Interviewer: The site on this bacterial FeoA domain protein mixes nonpolar strand residues with acidic and basic side chains, so an antibody Fv must cover a greasy surface while accommodating both kinds of charge.

The target sequence is: MSLTDVQGGKRVRFVAVDGGRVLQGRLAALGLVPGAEIQVVQNEGRGPVILSVGSSRMALGRGMADKILVI

The starting Fv is: VH: EVQLVESGGGVVQPGGSLRLSCAASGFPIDEAFMHWVRQAPGKGLEWVSVIVSFSTESYYADSVKGRFSISRDDSKNSLYLQMNSLRTEDTALYYCAKEQFRPRRRGGRRRSLLAVWGQGTTVTVSS VL: QSVLTQPPSASGTPGQRVTISCSGSSSIIGGYGINWYQQLPGTAPKLLIYSNNKRPSGVPDRFSGSKSGTSASLAISGLQSEDEADYYCAAIDRSFRTVFGGGTKLTVL

Predicted complex (target, then binder):
């Protein structure tokens, strides 16, 4: 599933990105690498998805969040 | 043009091993989810395995788990299926296929599909 | 058996409209979309419909898809002899696995 399908309060694991090497590299710099645990803090179905990776919290626009594939 | 060409099929005895190859052209193979799908003679399509983009993470059908191993070699732009402990029910035409993601529709979930298929390579397991 | 159920066969005459059903649980049918593949005799499968009702470039608009509740449907209007093929519905589950229906052999009479 993509990150936009994950309810707030759930934990998921990063699997892959729908994109090329540049996007993969940018996500890796944010700690979004294969196997990384993601805490979805907030997902209202519209607006940004709020998530936590390690000790870092971030907001992703829904277009970017939709490219992040999790399990 | 995106193309996939399978090879490595043949006739083996039960308990034998075989390695299938799928040569990709027109795209970097590590940027896509790549699949193996098989079709026994006169039967329907059966999904076998997937390897995800930019990693070695892989998933398998229960019928082949522990016996088959999917991999790719980015330098050769090729996908592989190592098949061990072969059984007669593994007899099939084996396709490789490239997954593609499509833009999300309003109110819908993200979509994926098997966009490109090879012509397949035949595996026959018999004594 | 497959978690997606299709009738094993369907038939029609040229010019008719035929439908092929694909039944499953509400979670798989309402999940990440249903795709349809056409397999002409002796050939590899070809994507016919994606995301329940979208046609890839080059697929005639007489092919259409729909979804309702626990069922998806492929409809072929203006049936032609070259439509004689096997048709598979498919879905991707939450673990990136692909599930195929059992397939439907369409005969054009």
């Amino acid at each position: 599933m993509s990150l936009t399908d994950v309810q707030g309060g759930k934990r998921v694991r990063f699997v892959a990105v729908d994109g090329g090497r540049v996007l993969q590299g940018r996500l890796a710099a944010l700690g979004l690498v294969p196997g990384a645990e993601i805490q979805v803090v907030q997902n209202e179905g519209r607006g940004p998805v709020i998530l936590s990776v390690g000790s870092s919290r971030m907001a992703l626009g829904r277009g970017m969040a939709d490219k992040i594939l999790v399990i | 043009e995106v193309q996939l060409v399978e090879s490595g099929g043949g006739v083996v005895q039960p308990g034998g091993s075989l390695r299938l190859s799928c040569a990709a052209s027109g795209f970097p193979i590590d940027e896509a989810f790549m699949h193996w799908v098989r079709q026994a003679p006169g039967k329907g399509l059966e999904w076998v395995s997937v390897i995800v983009s930019f990693s070695t993470e892989s998933y398998y059908a229960d019928s082949v788990k522990g016996r088959f191993s999917i991999s790719r070699d980015d330098s050769k732009n090729s996908l592989y299926l190592q098949m061990n402990s072969l059984r007669t029910e593994d007899t099939a035409l084996y396709y490789c296929a490239k997954e593609q993601f499509r833009p999300r529709r309003r109110g819908g979930r993200r979509r994926s599909l098997l966009a490109v298929w090879g012509q397949g390579t035949t595996v026959t397991v018999s004594s | 058996q497959s978690v997606l159920t299709q009738p094993p066969s369907a038939s029609g005459t040229p010019g008719q409209r035929v439908t092929i059903s694909c039944s499953g649980s509400s979670s798989i049918i309402g999940g990440y979309g249903i795709n349809w593949y056409q397999q002409l005799p002796g050939t590899a499968p070809k994507l016919l419909i994606y995301s329940n009702n979208k046609r890839p470039s080059g697929v005639p608009d007489r092919f259409s898809g729909s979804k309702s509740g626990t069922s998806a449907s492929l409809a072929i209007s203006g049936l032609q002899s070259e439509d004689e093929a096997d048709y598979y519905c498919a879905a991707i589950d939450r673990s990136f696995r692909t599930v195929f229906g059992g397939g439907t052999k369409l005969t054009v009479l």

How do they meet?

Designer: Every structure and outcome here is computed, not measured. Numbering is sequential along each chain rather than by an antibody scheme. Binder residues are marked heavy or light, and the rest are the target's.

Heavy Phe33, heavy Val52, heavy Tyr59, heavy Phe101 and light Phe96 share a patch formed by target Val15, Ala16, Leu69 and Ile71. Heavy Phe54 lies by the helix containing target Arg21, and the CDR-H3 arginines face aspartates.

Interviewer: Do heavy Asp30Glu, heavy Val52Ala and light Tyr32Asn together weaken the predicted interaction?

Designer: Yes, greatly. In the baseline, heavy Asp30 forms a salt bridge with target Arg21, heavy Val52 rests on Val15, and light Tyr32 meets Met1. The variant has no reliable pose, so its contacts are unknown and this result cannot apportion blame.

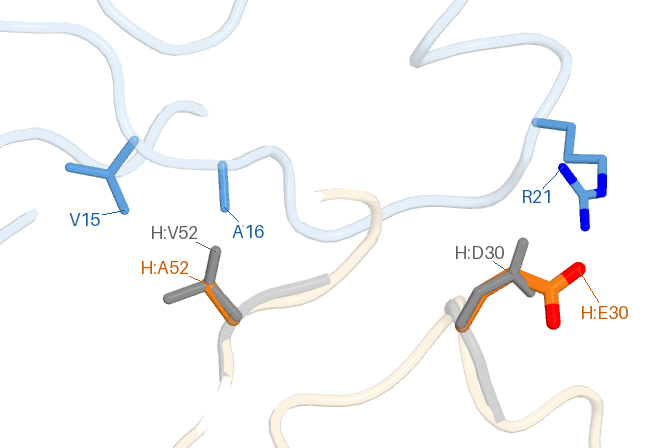
Heavy Val52Ala and heavy Asp30Glu are overlaid on the earlier pose near target Val15, Ala16 and Arg21, with old side chains gray, new ones orange and target residues blue. The close-ups each come from a single predicted structure, whose polar contacts are dashed; the text follows the consensus of the predictions, so the two can differ.

Interviewer: Is light Gly31Arg a gain or a loss for modelled binding?

Designer: Seemingly a loss. This CDR-L1 glycine makes no lasting target contact, and the variant cannot be placed confidently, so contacts do not explain the decline.

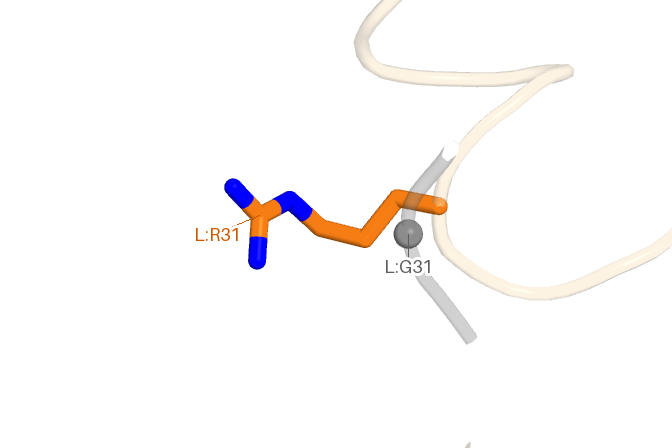
Light Gly31Arg is shown, with no target residue near enough to draw.

Interviewer: Which direction does predicted affinity move with heavy Phe54Ser?

Designer: Sharply downward. The CDR-H2 phenylalanine lies against target Val17, Gly20, Arg21 and Gln24. No dependable pose emerges with serine, which is probably too small and polar to replace that broad ring.

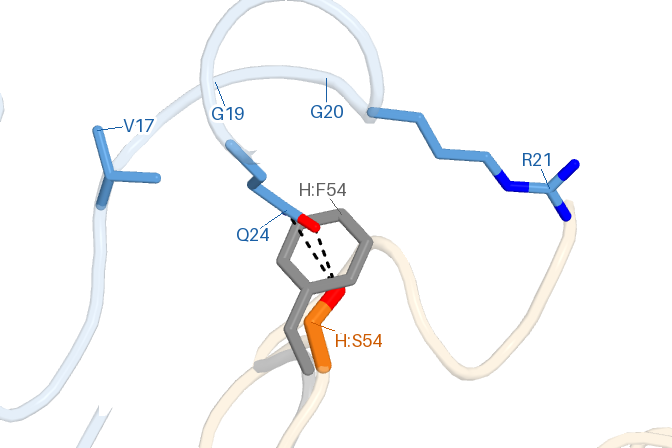
Heavy Phe54Ser is shown with target Val17, Gly19, Gly20, Arg21 and Gln24.

Interviewer: Does heavy Asp30Glu alone show enhanced computed affinity over the baseline?

Designer: No, much diminished, and the pose is uncertain. Glutamate keeps the charge but adds a methylene, which suggests that the bridge to target Arg21, or the shape of CDR-H1, depends on aspartate's shorter reach.

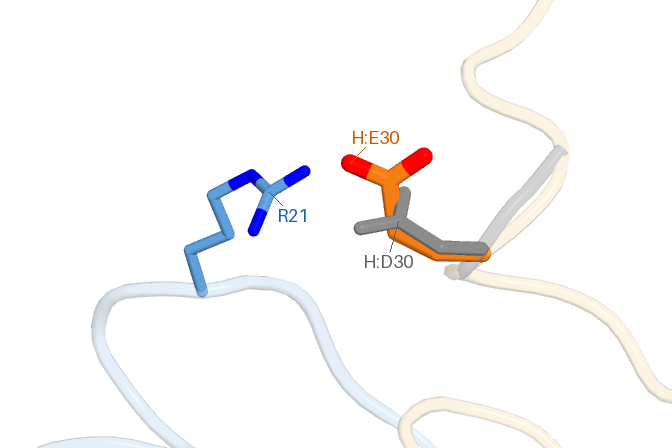
Heavy Asp30Glu is overlaid on the earlier pose beside target Arg21.

Interviewer: Does heavy Gln100Lys weaken the modelled interaction?

Designer: No, it is essentially unaffected. Neither side chain at this CDR-H3 position steadily touches the target. Heavy Val52 picks up target Ala16 without evident benefit, and the starting design remains the baseline.

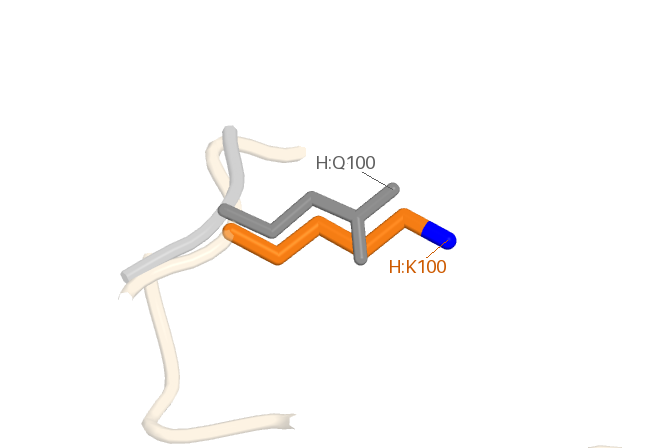
Heavy Gln100Lys appears with no target residue within drawing range.

Interviewer: Is heavy Phe54Ser with heavy Phe101Ser a predicted gain or loss?

Designer: Seemingly a large loss. Besides the ring at the helix, this removes the CDR-H3 ring covering target Asp18 and Leu69, and no trustworthy pose remains. Heavy Phe54Ser is very costly alone, so the second substitution's effect is unknown.

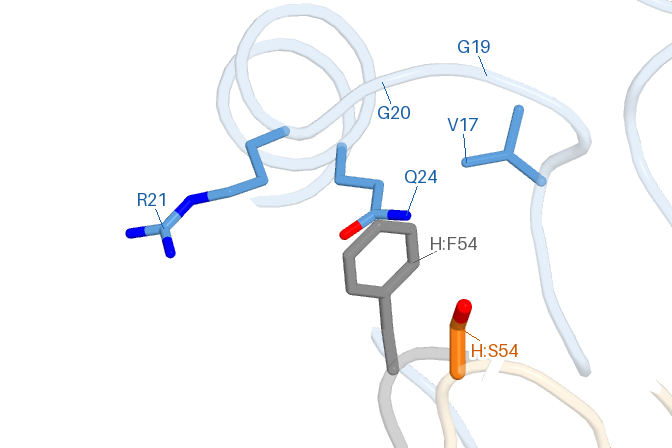
Heavy Phe54Ser from this pair is shown near target Val17, Gly19, Gly20, Arg21 and Gln24.

Interviewer: Where does expected affinity go with heavy Tyr59Leu?

Designer: Far downward. The CDR-H2 tyrosine leans on target Ile71, while the leucine variant has no settled placement. Hydrophobicity alone appears insufficient, and the ring's reach or flat face may matter.

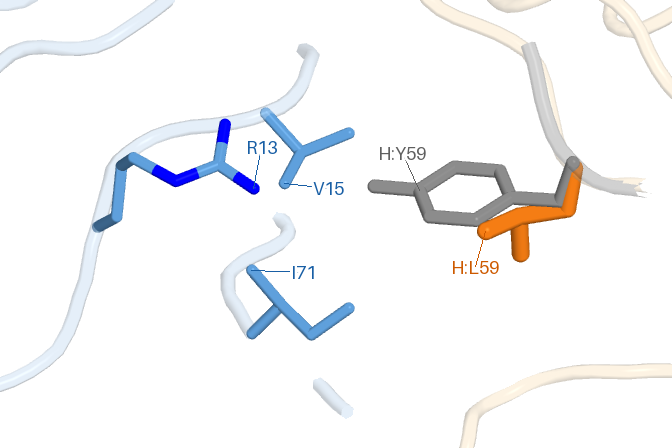
Heavy Tyr59Leu is overlaid on the earlier pose near target Arg13, Val15 and Ile71.

Interviewer: Do heavy Phe33Leu, heavy Arg109Lys and light Tyr32Thr enhance predicted affinity?

Designer: No, it is diminished. In the baseline, heavy Phe33 covers target Ala16 and Leu69, heavy Arg109 meets Asp5, and light Tyr32 meets Met1. Losing aromatic surface could hurt, but the new pose is unreliable and no substitution is isolated.

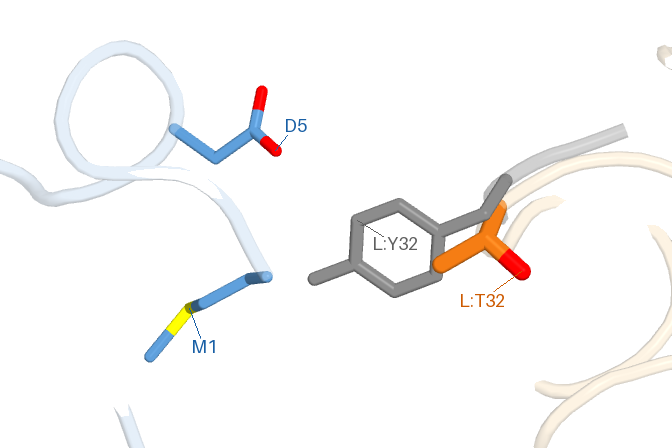
Light Tyr32Thr is overlaid on the earlier pose beside target Met1 and Asp5.

Interviewer: Do heavy Glu99Gln, light Arg94Asp and light Phe96Tyr weaken the computed interaction?

Designer: No, it tightens greatly, and all three enter the baseline. In CDR-L3, light Tyr96 keeps the phenylalanine's packing against target Val15, Leu69 and Ile71, adds Val70, and hydrogen-bonds to the backbones of Met1 and Val70. Light Arg94 grazes Met1 and Ile71, whereas the aspartate grazes only Ile71. Heavy position 99 has no steady contact either way.

Elsewhere, heavy Glu31 reaches target Gly20, heavy Val52 reaches Ala16, and heavy Arg104 hydrogen-bonds to Ser2. A hydroxyl that satisfies backbone groups without sacrificing the ring is an attractive explanation, though the charge changes may also contribute.

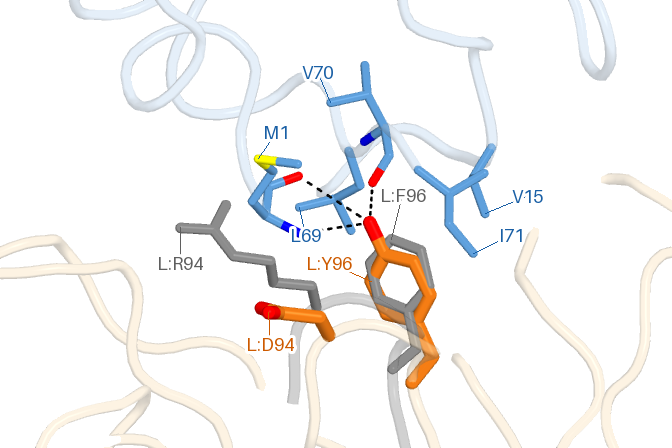
Light Phe96Tyr and light Arg94Asp are shown with target Met1, Val15, Leu69, Val70 and Ile71.

Interviewer: Are heavy Ser55Gly, heavy Phe101Tyr and heavy Arg109His a gain or a loss for predicted binding?

Designer: Seemingly a large loss. Heavy Ser55 rests on target Pro34, which glycine only brushes. Heavy Tyr101 keeps the packing against Asp18 and Leu69, heavy His109 loses the arginine's faint touch on Asp5, and heavy Val52 leaves Ala16. A looser CDR-H2 or a poorly accommodated hydroxyl might be responsible, but the effects cannot be separated.

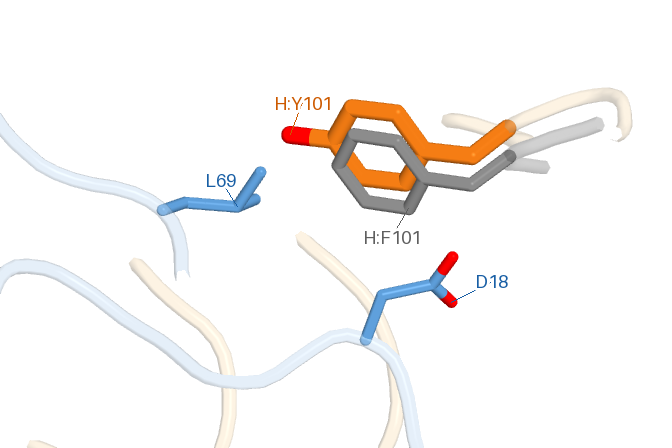
Heavy Phe101Tyr is shown beside target Asp18 and Leu69.

Interviewer: Which way does modelled affinity move with heavy Glu57Ile and light Gly31Arg?

Designer: Upward, and both are carried forward. Heavy position 57, in CDR-H2, trades a salt bridge with target Arg13 for packing against Pro34, while light position 31 still has no steady contact. Heavy Arg109 settles against Asp5 and light Asp94 against Met1. Heavy Glu31 leaves Gly20, and hydrogen bonds disappear from heavy Ser53 to the Val17 backbone and from light Tyr32 to the Met1 backbone.

Covering proline's nonpolar ring plausibly outweighs those losses. Light Gly31Arg alone is unfavorable in the starting design, which points toward the isoleucine, but the background now differs.

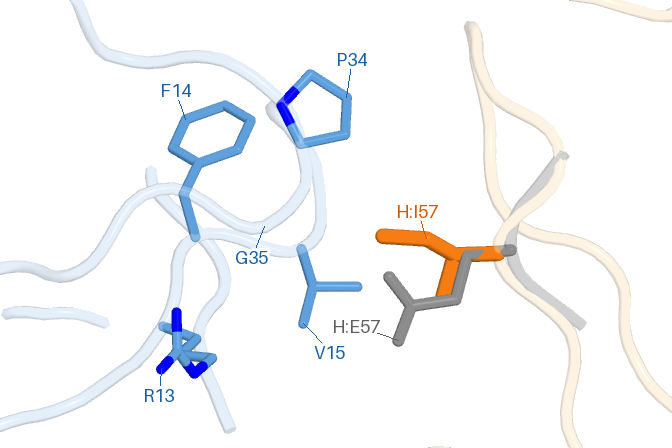
Heavy Glu57Ile is shown with target Arg13, Phe14, Val15, Pro34 and Gly35.

Interviewer: Does heavy Gln100Lys show enhanced predicted affinity over this baseline?

Designer: No, comparable. Again neither residue holds a target contact, which probably explains the indifference, and glutamine stays.

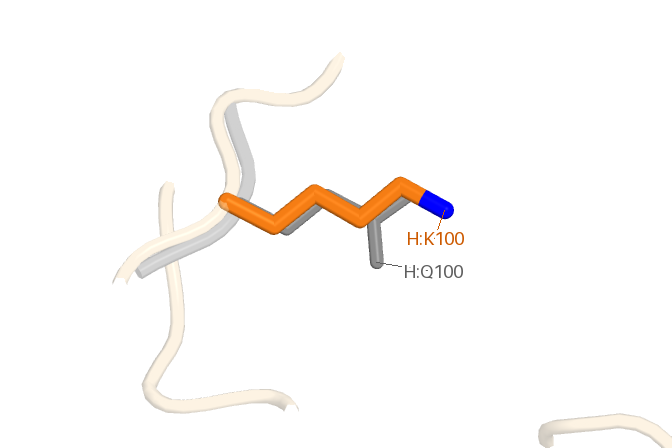
Heavy Gln100Lys is shown without target residues, none being close enough.

Interviewer: Does heavy Arg110His weaken the expected interaction?

Designer: Yes, severely. This CDR-H3 arginine forms salt bridges with target Asp18 and Asp66 and hydrogen-bonds to the Asp66 backbone. Histidine merely grazes Leu69, presumably being too short and too weakly charged to span the aspartates. Packing also lapses between heavy Arg109 and Asp5, light Asp94 and Met1, and light Tyr96 and Val70.

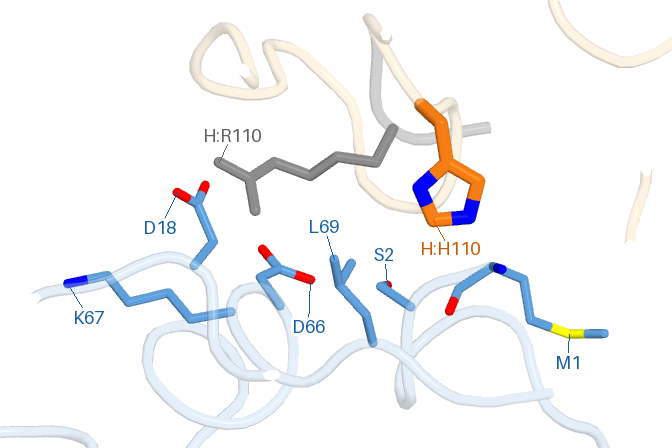
Heavy Arg110His is shown with target Met1, Ser2, Asp18, Asp66, Lys67 and Leu69.

Interviewer: Is light Asn52Asp a gain or a loss for computed binding?

Designer: Seemingly a gain, and it joins the baseline. Neither residue at this CDR-L2 position steadily touches the target, so the contacts leave the improvement unexplained.

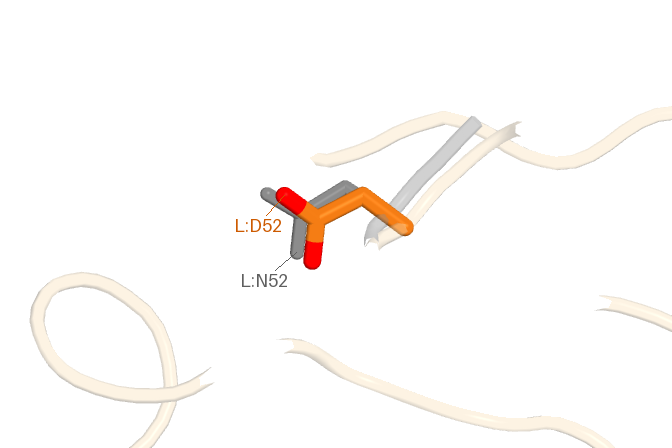
Light Asn52Asp appears with no target residue near enough to include.

Interviewer: Where does predicted affinity go with heavy Phe54Trp, heavy Tyr59Asn and heavy Arg109Lys?

Designer: Steeply downward. Heavy Trp54 retains target Gly20, Arg21 and Gln24 but misses Val17. Heavy Asn59 gives up Ile71, and heavy Lys109 gives up the arginine's contacts with Met1 and Asp5. Heavy Val52 also leaves Ala16, heavy Ile57 leaves Val15, and light Tyr96 leaves Leu69. Thinner coverage of the nonpolar patch is a likely cause, though no single substitution can be blamed.

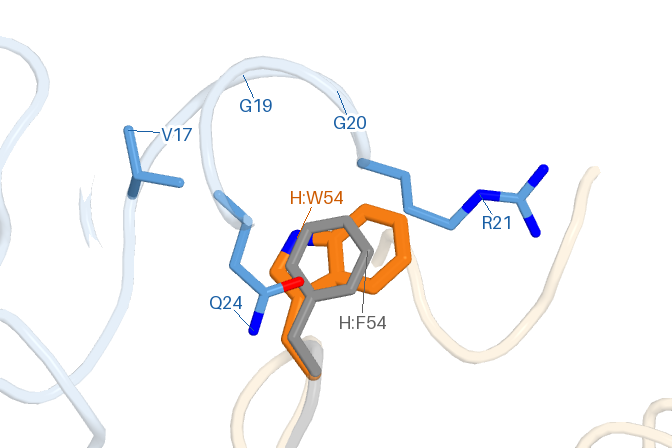
Heavy Phe54Trp is shown with target Val17, Gly19, Gly20, Arg21 and Gln24.

Interviewer: Does heavy Arg110His enhance modelled affinity now that light Asp52 is present?

Designer: No, it is greatly diminished. Histidine rests against target Leu69 but loses the arginine's bonds to Asp18 and Asp66. Heavy Arg104 gains packing against Asp66, apparently too little to compensate, while heavy Val52, heavy Ile57 and heavy Arg109 lose Ala16, Val15 and Met1, respectively.

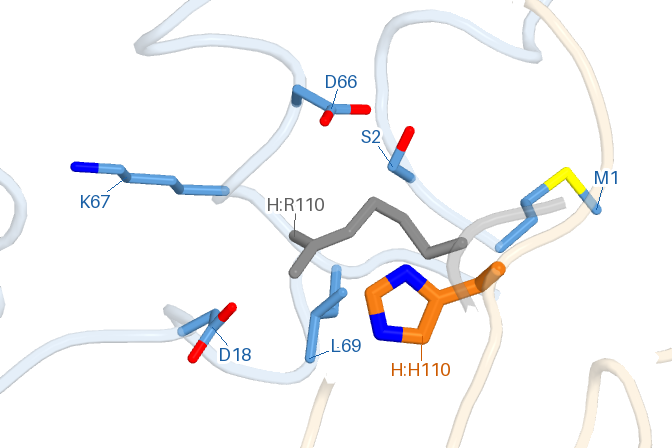
Heavy Arg110His is drawn among target Met1, Ser2, Asp18, Asp66, Lys67 and Leu69.

Interviewer: Does heavy Arg110Ser weaken the predicted interaction?

Designer: Yes, by a wide margin. Serine makes no stable contact where arginine holds both aspartates. Heavy Arg104 loses its hydrogen bond to target Ser2, and heavy Arg109 leaves Met1 and Asp5. Heavy Arg111 forms a new salt bridge with Asp66, yet nearby positive charge seems no substitute for a precisely placed arginine.

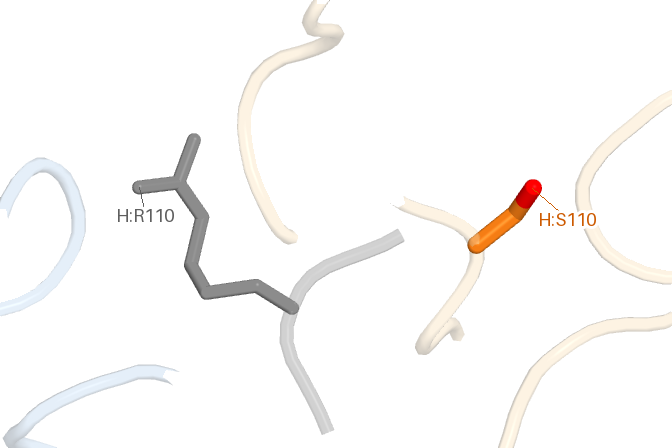
Heavy Arg110Ser is shown with the old binder overlaid on the new pose and no target residue close enough to draw.

Interviewer: Which design is best overall?

Designer: The one carrying heavy Glu57Ile, heavy Glu99Gln, light Gly31Arg, light Asn52Asp, light Arg94Asp and light Phe96Tyr. It is predicted to bind far better than the start, with a confidently modelled interface.

Its sequence is: VH: EVQLVESGGGVVQPGGSLRLSCAASGFPIDEAFMHWVRQAPGKGLEWVSVIVSFSTISYYADSVKGRFSISRDDSKNSLYLQMNSLRTEDTALYYCAKQQFRPRRRGGRRRSLLAVWGQGTTVTVSS VL: QSVLTQPPSASGTPGQRVTISCSGSSSIIGRYGINWYQQLPGTAPKLLIYSDNKRPSGVPDRFSGSKSGTSASLAISGLQSEDEADYYCAAIDDSYRTVFGGGTKLTVL

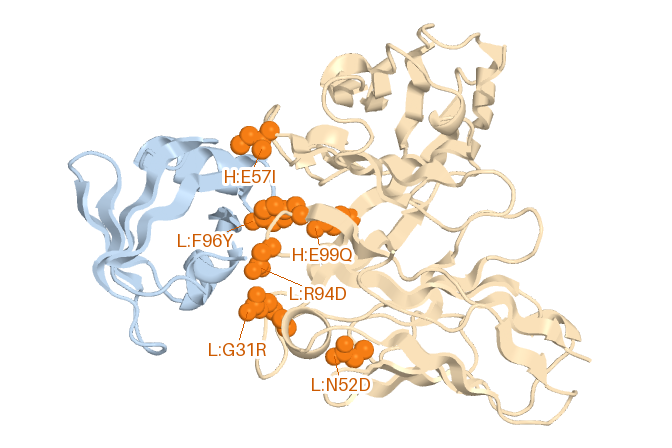
The whole final complex shows the target in pale blue, the binder in pale orange and side chains that differ from the start as orange spheres.

Interviewer: What does this target want from a binder?

Designer: The predictions favor arginine at heavy 110 bridging target Asp18 and Asp66, a short aspartate at heavy 30 facing Arg21, phenylalanine at heavy 54 against Val17 and the helix, and tyrosine at heavy 59 over Ile71. Single substitutions support each of these.

With less certainty, because they arrive in combinations, the predictions favor light Tyr96 for joining packing to backbone hydrogen bonds, and nonpolar heavy Ile57 against Val15 and Pro34. Heavy Phe33 and heavy Phe101 cover Leu69, heavy Arg104 pairs with Asp5 and Asp66, and light Asp52 helps without a steady contact.

They argue against replacing the CDR-H2 rings with smaller side chains, lengthening heavy Asp30, or shortening heavy Arg110. Keeping a residue's charge or hydrophobicity does not appear to be enough when its reach and shape change.